# Tuning a nanobody against a bacterial response regulator

A tyrosine on one of the target's strands lies amid the site studied here, with leucines and charged side chains nearby. The target is a response regulator from Enterobacterales, possibly a single domain of it, and the binder is a nanobody. All structures and binding effects here are computed, not measured in a laboratory.

Target sequence: MNKALVGKKILIIDDEVVFRTMLTEYFSHEKACVYATDNGSQALLLLEEGLRPDLILCDIRMPVMNGPTFLCHLEQRHWSFPCYCYFMY

Starting nanobody: QVQLQESGGGLVQPGGSLRLSCAASGSLSNIFSEGWYRQTPGNQRELVATISDDGNTVYADSLKGRFTISRENAENTVYLQMNSLKPEDTAIYYCKYADRKSPSDYTYYWGQGTQVTVSS

In silico complex, binder last:
């Protein structure tokens, strides 16, 4: 168990239910507080509503708003959340 | 069912102060943000202030320094202290709670609105 994750807010952005569920279960098992969304637009809404994640995990390929477009929105708003984009088939 | 009870609005002279409060009751799970928005006739609802569950606050740029958002966690109550009020602050003020029901289930609750009128 990674104690560095306990109580951390993890925002997951992935349109594939299998991958989103897998990541959610992993981080929940590590006692993180998971916020999972299936597209970048929904993730932006959470951030605009006041969610302040400690880490964002973002799939590169998504239909509504892909990872690179989501990152562009973060930069435009000068939000400096740690964000890692990943690529899964 | 969640209910939001707003109070503290009313009529005040320019330069005056008001404190809005919004208490939430019902089946809340994990509130990650509370906030205040306002709306004038013919305009879209605009952000006034939000406070996140870790205490970070965001204010609309035009309101910086005059308004303060705060939270009482034991009572699920959010407050907006409004100082140095101006006629342009006249609006209906709405509270909003953002609740995380589960890792992928988010619900937003809105109050019914409380009128704030600033006039001499």
């Amino acid at each position: 168990m990674n104690k560095a994750l306990v109580g951390k807010k993890i925002l997951i952005i992935d349109d594939e239910v299998v991958f989103r569920t897998m990541l959610t279960e992993y981080f929940s098992h590590e006692k993180a507080c998971v916020y999972a969304t299936d597209n970048g637009s929904q993730a932006l809404l959470l951030l605009e509503e006041g969610l302040r994640p400690d880490l964002i995990l973002c799939d590169i390929r998504m239909p509504v708003m892909n990872g690179p477009t989501f990152l562009c929105h973060l930069e435009q708003r000068h939000w400096s959340f740690p964000c890692y984009c990943y690529f899964m088939y | 069912q969640v209910q939001l009870q707003e109070s503290g609005g009313g009529l005040v002279q320019p330069g005056g102060s008001l404190r809005l409060s919004c208490a939430a009751s019902g089946s809340l799970s994990n509130i990650f943000s509370e906030g205040w928005y306002r709306q004038t006739p013919g305009n879209q609802r605009e952000l006034v202030a939000t406070i996140s569950d870790d205490g970070n606050t965001v204010y609309a740029d035009s309101l910086k320094g005059r308004f303060t958002i705060s939270r009482e966690n034991a009572e699920n109550t959010v407050y907006l202290q409004m100082n140095s009020l101006k006629p342009e602050d006249t609006a209906i003020y709405y509270c909003k709670y953002a609740d995380r029901k589960s890792p992928s289930d988010y619900t937003y609750y809105w109050g019914q609105g409380t009128q704030v009128t600033v006039s001499s």

Numbering runs sequentially along each chain, without an antibody scheme. Substitutions are always in the binder, whose binding loops are CDR1, CDR2 and CDR3. Each variant is built on and compared with the current lead, initially the starting nanobody.

## P103F + Y106I

Q: In CDR3, Pro103 rests on target Thr24 and Val34, and Tyr106 on target Tyr35 and Leu46. Both hydrogen-bond to the target's Ala36 backbone. Is P103F + Y106I bad news for binding?

A: Yes, predicted binding suffers badly, and no reliable pose emerges. Losing proline's rigidity and tyrosine's ring together may loosen the loop from the strand.

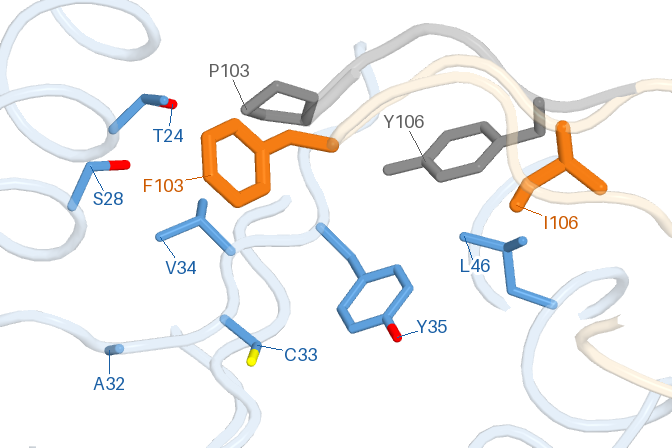
P103F + Y106I near target Thr24, Val34, Tyr35 and Leu46, with old side chains gray, new ones orange and target residues blue. Dashes in these pictures mark polar contacts in a single prediction; the description keeps to bonds found in a majority of the models.

## P103G + S104N

Q: Beside Pro103, the binder's Ser104 lies against target Ala36. Does P103G + S104N undermine what the current lead does well?

A: Yes, severely in the prediction, leaving the placement uncertain. Glycine, like phenylalanine, may fail to hold the backbone as proline does, though asparagine could share the blame.

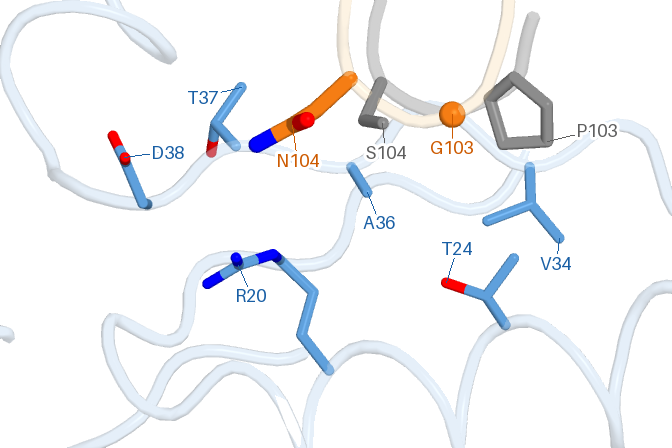
P103G + S104N near target Thr24, Val34 and Ala36.

## R100S + Y106W

Q: CDR3's Arg100 lies along target Cys33 and Tyr35, which Tyr106 also touches, and hydrogen-bonds to the Val34 backbone. How does R100S + Y106W change binding?

A: It sharply erodes predicted binding, with no convincing pose. Serine probably covers too little of the strand, and tryptophan may fit awkwardly.

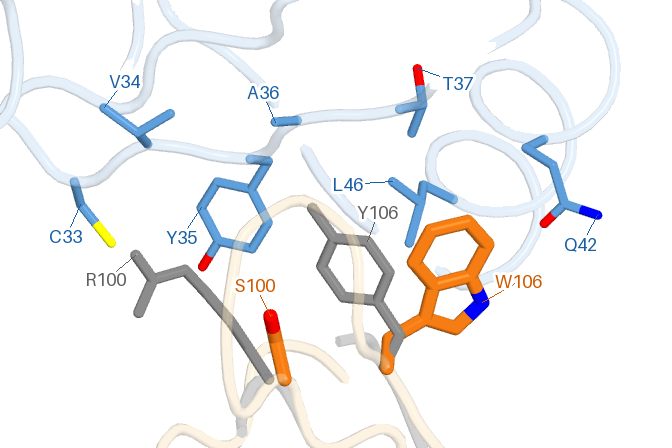
R100S + Y106W, laid onto the earlier pose, near target Cys33, Tyr35 and Leu46.

## D54Q + R100Y

Q: CDR2's Asp54 forms a salt bridge with target Lys9, while Arg100 follows the Cys33–Tyr35 strand. If we make D54Q + R100Y, do we lose affinity?

A: Yes, predicted affinity falls steeply, and the complex cannot be modelled reliably. Glutamine lacks the charge for a salt bridge, and a rigid ring may follow the strand poorly.

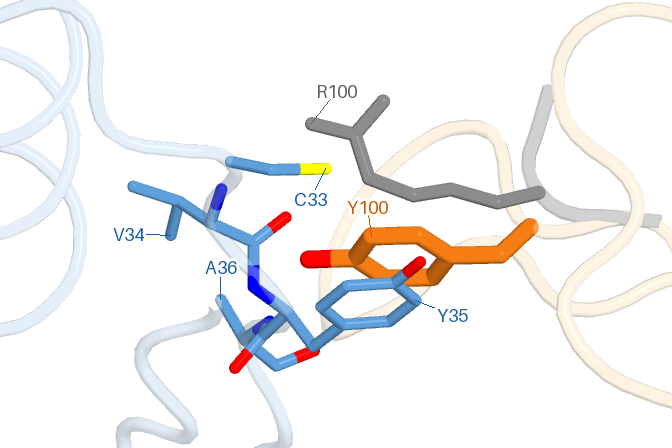
R100Y, laid onto the earlier pose, near target Cys33, Val34 and Tyr35.

## K96Y + Y106V

Q: CDR3's Lys96 leans on target Glu49 and pairs with its charge, while Tyr106 covers target Tyr35 and Leu46. Which way, if any, does K96Y + Y106V move binding?

A: Far downward, by prediction, with no trustworthy pose. Giving up a salt bridge and an aromatic contact at once is the likely cost.

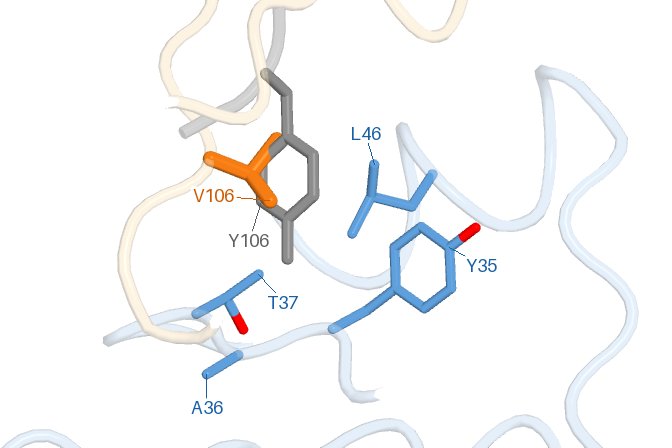
Y106V near target Tyr35, Ala36 and Leu46.

## D54Q + K96L

Q: The binder's Asp54 and Lys96 pair with target Lys9 and Glu49, respectively. Is D54Q + K96L bad news for binding?

A: Yes, modelled binding suffers greatly, and no clear pose remains. Both replacements are neutral, which suggests that charge pairing helps position the nanobody.

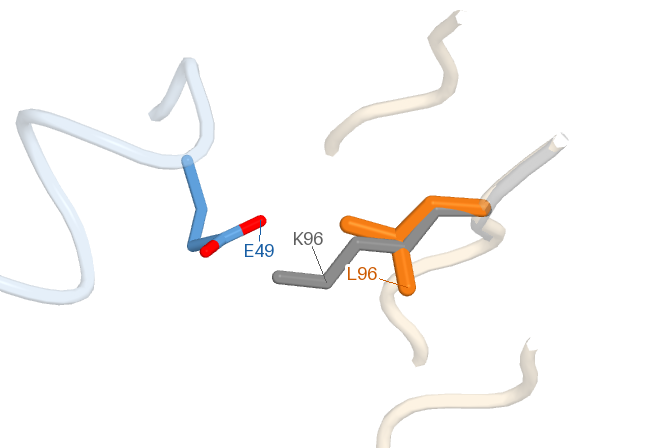
K96L, laid onto the earlier pose, beside target Glu49.

## F32W + R100L

Q: CDR1's Phe32 nestles against target Tyr35, Leu46 and Leu51, and Arg100 contacts target Cys33, Val34 and Tyr35. Does F32W + R100L undermine the current lead?

A: No, it keeps pace in the prediction, but is not carried forward. Trp32 covers the same hydrophobic patch, and Leu100 retains only Tyr35. Binder Thr50 picks up target Glu49, while Tyr106 leaves Tyr35 and Tyr108 leaves Glu49. Arginine is evidently replaceable in this combination, perhaps because leucine preserves some aliphatic packing.

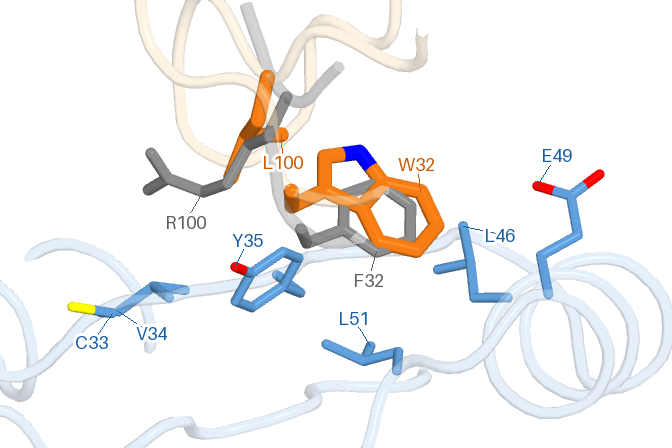
F32W + R100L near target Tyr35, Leu46 and Leu51.

## D53S + K96L

Q: CDR2's Asp53 also pairs with target Lys9, as Lys96 does with target Glu49. What does D53S + K96L do to binding?

A: It erodes predicted binding heavily, leaving no dependable pose. Again, uncharged side chains probably cannot stand in for the salt bridges, though neither loss is tested alone.

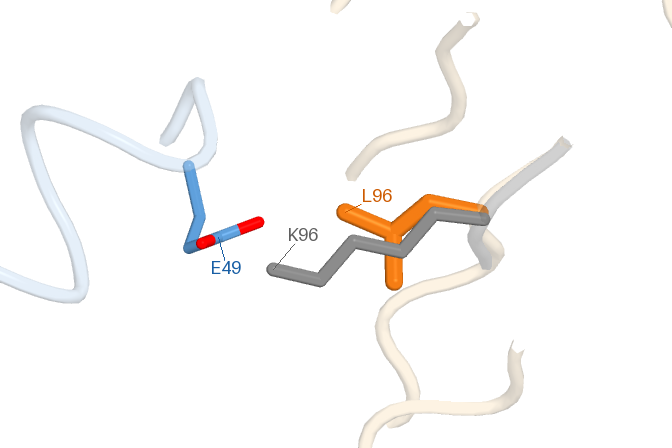
K96L, laid onto the earlier pose, next to target Glu49.

## S52Q + Y106G

Q: CDR2's Ser52 only grazes target Gly50 and Arg52, whereas Tyr106 engages target Tyr35, Ala36 and Leu46. If we make S52Q + Y106G, do we lose affinity?

A: No, predicted affinity is roughly kept, and the current lead stays. Gly106 makes no lasting contact, and the pose shifts. Gln52 touches target Gly50 and hydrogen-bonds to the Glu49 backbone, while binder Thr50 and Asn56 gain backbone bonds nearby. These may offset Ser33's lost hydrogen bond and CDR3's reduced packing, so Tyr106 is not indispensable.

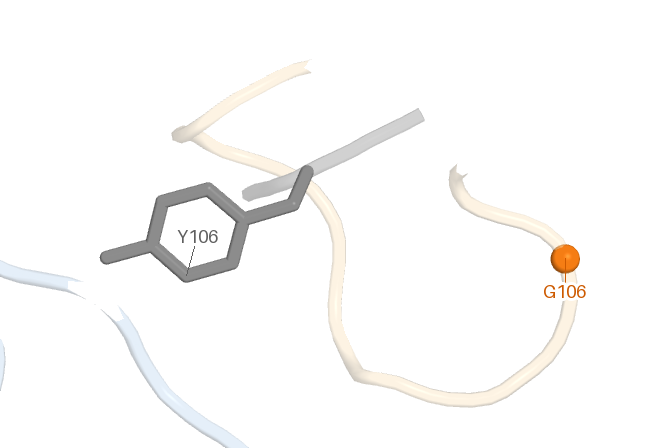
Y106G, with the old binder laid onto the new pose and no target residue close enough to draw.

## S33G + R100E

Q: CDR1's Ser33 touches target Gly50 and hydrogen-bonds to the Glu49 backbone, while Arg100 lines the target's strand. In what direction, if any, does S33G + R100E move binding?

A: Downward, the prediction says, with the pose in doubt. Glycine removes a snug side chain, and glutamate may be too polar for packing on target Tyr35.

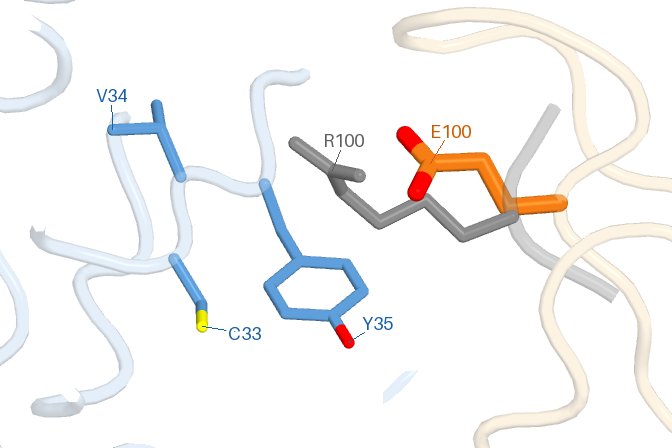
R100E near target Cys33, Val34 and Tyr35.

## S33A + A98H

Q: Ser33 contacts target Glu49 and Gly50, while CDR3's Ala98 has no steady partner. Is S33A + A98H bad news for binding?

A: No, good news: predicted binding rises, and this becomes the current lead. Ala33 loses the hydrogen bond but stays against Gly50. His98 reaches Glu49 with packing and a hydrogen bond, plausibly outweighing that loss. Binder Asp54 moves from target Lys9 to Arg52, and Tyr108 leaves Glu49.

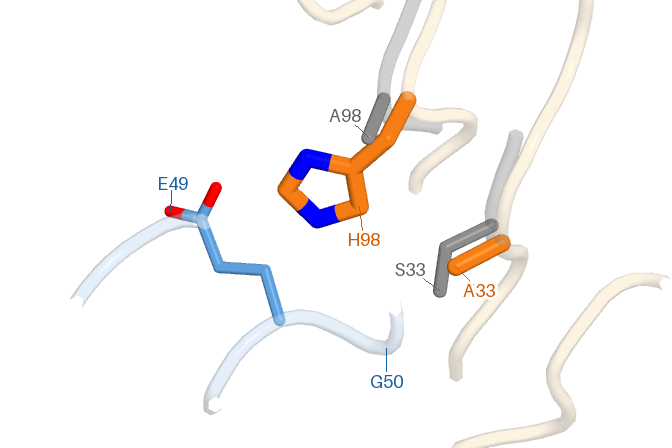
S33A + A98H beside target Glu49 and Gly50.

## A33W + N56Y

Q: Ala33 sits against target Gly50, and CDR2's Asn56 brushes target Arg52. Does A33W + N56Y undermine the current lead?

A: Yes, drastically in the model, which finds no credible pose. Tryptophan is probably too large so near the target's backbone, though the tyrosine may contribute.

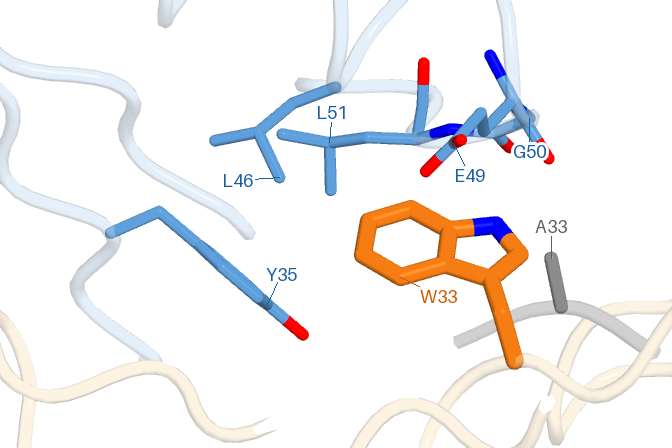
A33W near target Glu49, Gly50 and Leu51.

## N56H + V58R

Q: In CDR2, Asn56 skims target Arg52, and Val58 makes no regular contact. How does N56H + V58R change binding?

A: It boosts predicted binding, and both substitutions are kept. His56 packs against Arg52, while Asp54's packing there lapses. Arg58 reaches target Trp79 and hydrogen-bonds to the Leu47 backbone. The wider footprint seems to outweigh placing Arg58 near the similarly charged Arg52.

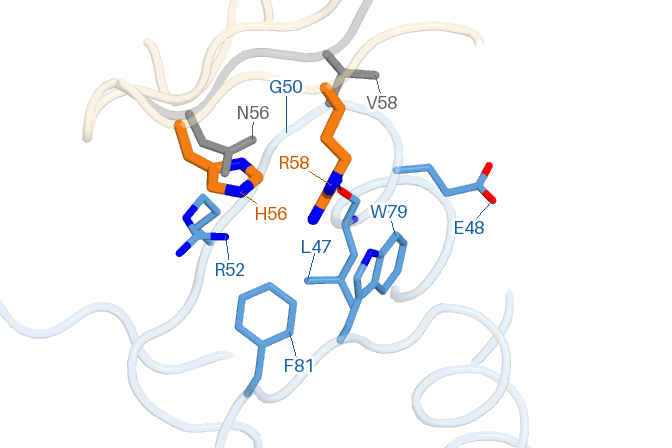
N56H + V58R near target Leu47, Arg52 and Trp79.

## D54T + K96Y

Q: Asp54 now forms a salt bridge with target Arg52, and Lys96 keeps its own with target Glu49. If we make D54T + K96Y, do we lose affinity?

A: Yes, computed affinity falls a long way. Thr54 merely grazes target Lys9, and binder Ala33 and Ser52 lose hold of the Gly50 loop. Tyr96 packs against Glu49 and hydrogen-bonds to it, but neutral contacts apparently cannot replace the charge pairs.

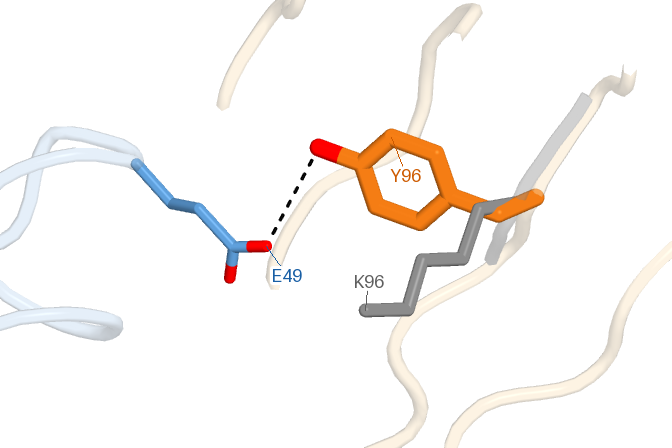
K96Y beside target Glu49, with the old binder laid onto the new pose.

## D53Y + Y106R

Q: Asp53 pairs with target Lys9, and Tyr106 rests on target Tyr35 and Leu46. Which way, if any, does D53Y + Y106R move binding?

A: Steeply downward in the prediction, without a settled pose. The variant removes a salt bridge and puts a charge on a hydrophobic patch, and either could be responsible.

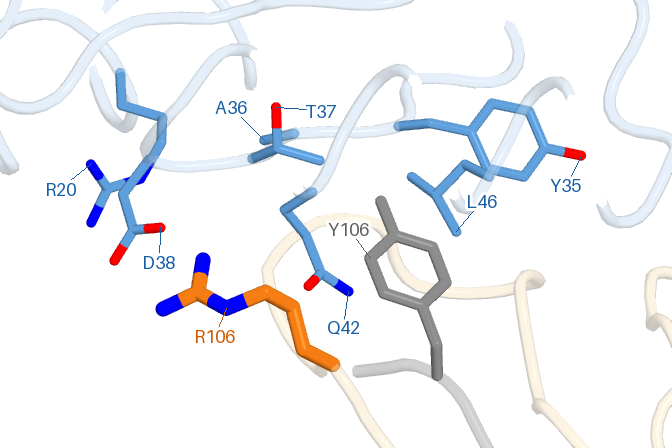
Y106R near target Tyr35, Ala36 and Leu46.

## S104E + Y108R

Q: In CDR3, Ser104 now only brushes target Ala36, and Tyr108 has no stable contact. Is S104E + Y108R bad news for binding?

A: No, predicted binding rises, and the pair joins the current lead. Glu104 packs on target Ala36 and Arg20, forming a salt bridge with the latter, while Arg108 pairs with target Glu49. Both underused positions now face opposite charges, which likely explains the gain.

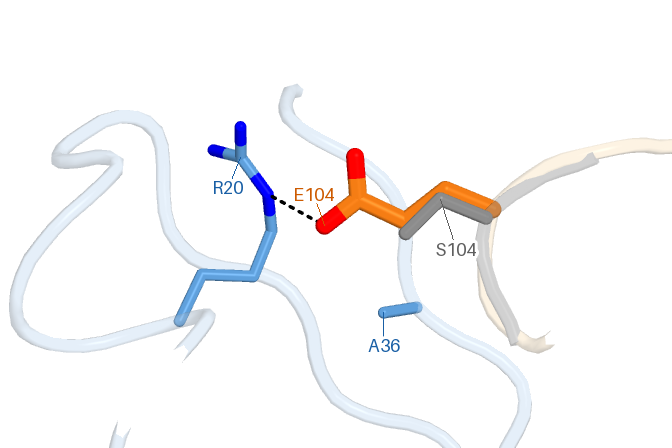
S104E beside target Arg20 and Ala36.

## D53V + R108Q

Q: Asp53 and Arg108 form salt bridges with target Lys9 and Glu49, respectively. Does D53V + R108Q undermine the current lead?

A: Yes, predicted binding weakens. Val53 finds no steady partner, Gln108 offers Glu49 only a neutral hydrogen bond, and binder Ser52 loses its bond to target Gly50. The missing charges are the probable cause.

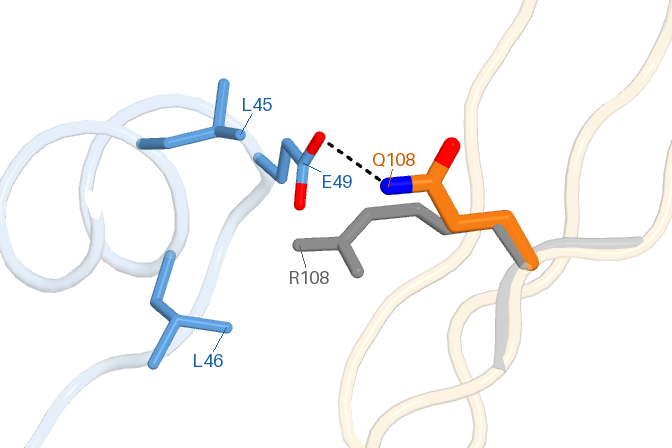
R108Q near target Leu45, Leu46 and Glu49.

## S52D + E104R

Q: The binder's Ser52 now hydrogen-bonds to the target's Gly50 backbone and touches Arg52, while Glu104 pairs with target Arg20. What does S52D + E104R do to binding?

A: It erodes predicted binding. Asp52 gains a salt bridge with Arg52, but Asp54 switches from there to target Lys9, so the gain looks more like a swap. Arg104 barely reaches the helix around Arg20, whose charge probably repels it.

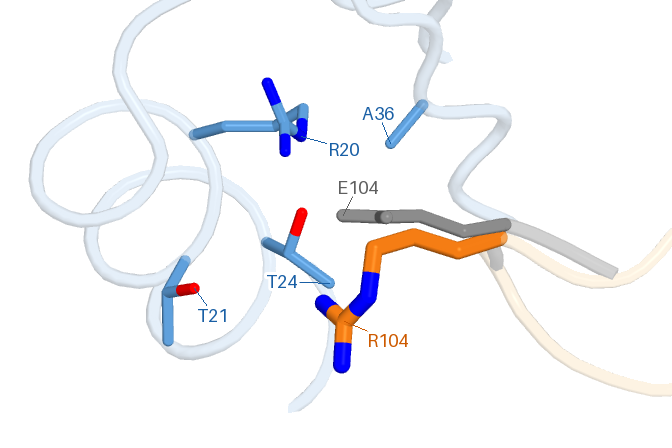
E104R near target Arg20, Thr21, Thr24 and Ala36.

## N30Y + A33Y

Q: In CDR1, Asn30 lightly touches target Cys33 and Tyr35, and Ala33 abuts target Gly50. If we make N30Y + A33Y, do we lose affinity?

A: Yes, predicted affinity drops sharply. Tyr30 stays peripheral, while Tyr33 touches Gly50 and Glu49 and bonds to the latter's backbone. However, binder Phe32 loses target Leu46, Ser52 loses its Gly50 bond, and Arg58 loses Trp79. The bulky ring at 33 may wedge its neighbors away.

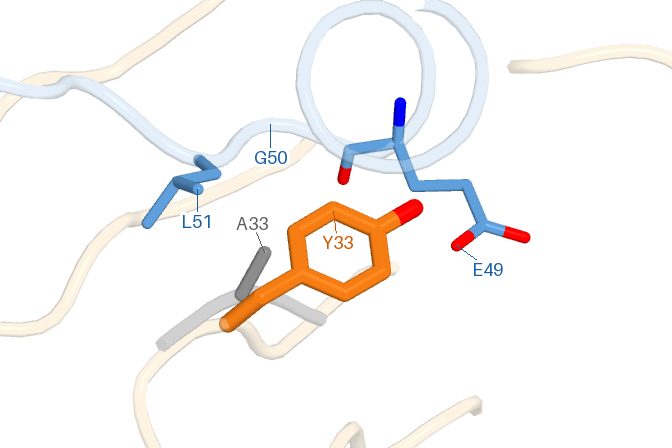
A33Y near target Glu49, Gly50 and Leu51.

## What this target wants from a binder

The best design carries S33A + A98H + N56H + V58R + S104E + Y108R. Its predicted binding is far better than the starting nanobody's, and its interface is modelled with confidence.

Final nanobody: QVQLQESGGGLVQPGGSLRLSCAASGSLSNIFAEGWYRQTPGNQRELVATISDDGHTRYADSLKGRFTISRENAENTVYLQMNSLKPEDTAIYYCKYHDRKSPEDYTRYWGQGTQVTVSS

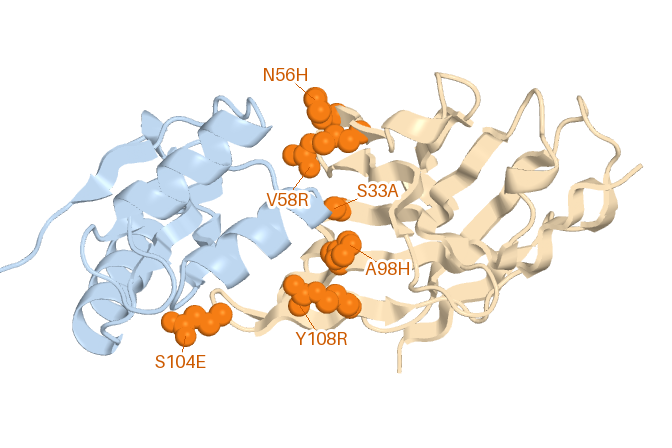
The final complex, with the target pale blue, the binder pale orange and side chains that differ from the start as orange spheres.

Because substitutions come in pairs, individual contributions remain inferences. Above all, the predictions favor complementary charges: binder Lys96 and Arg108 against target Glu49, with His98 packed alongside, and acids at binder 53, 54 and 104 facing target Lys9, Arg52 and Arg20, respectively.

They also favor an aromatic at binder 32 over target Tyr35, Leu46 and Leu51, and a small residue at 33 against Gly50. Binder His56 and Arg58 extend the interface across target Arg52 and Trp79. Along the target's strand, Arg100, Pro103 and Tyr106 are the safest choices, although Leu100 and Gly106 each break even in one pairing.

The changes to avoid, by these predictions, are neutralizing the salt bridges, replacing Pro103, putting a large ring at 33, and setting a positive charge opposite target Arg20.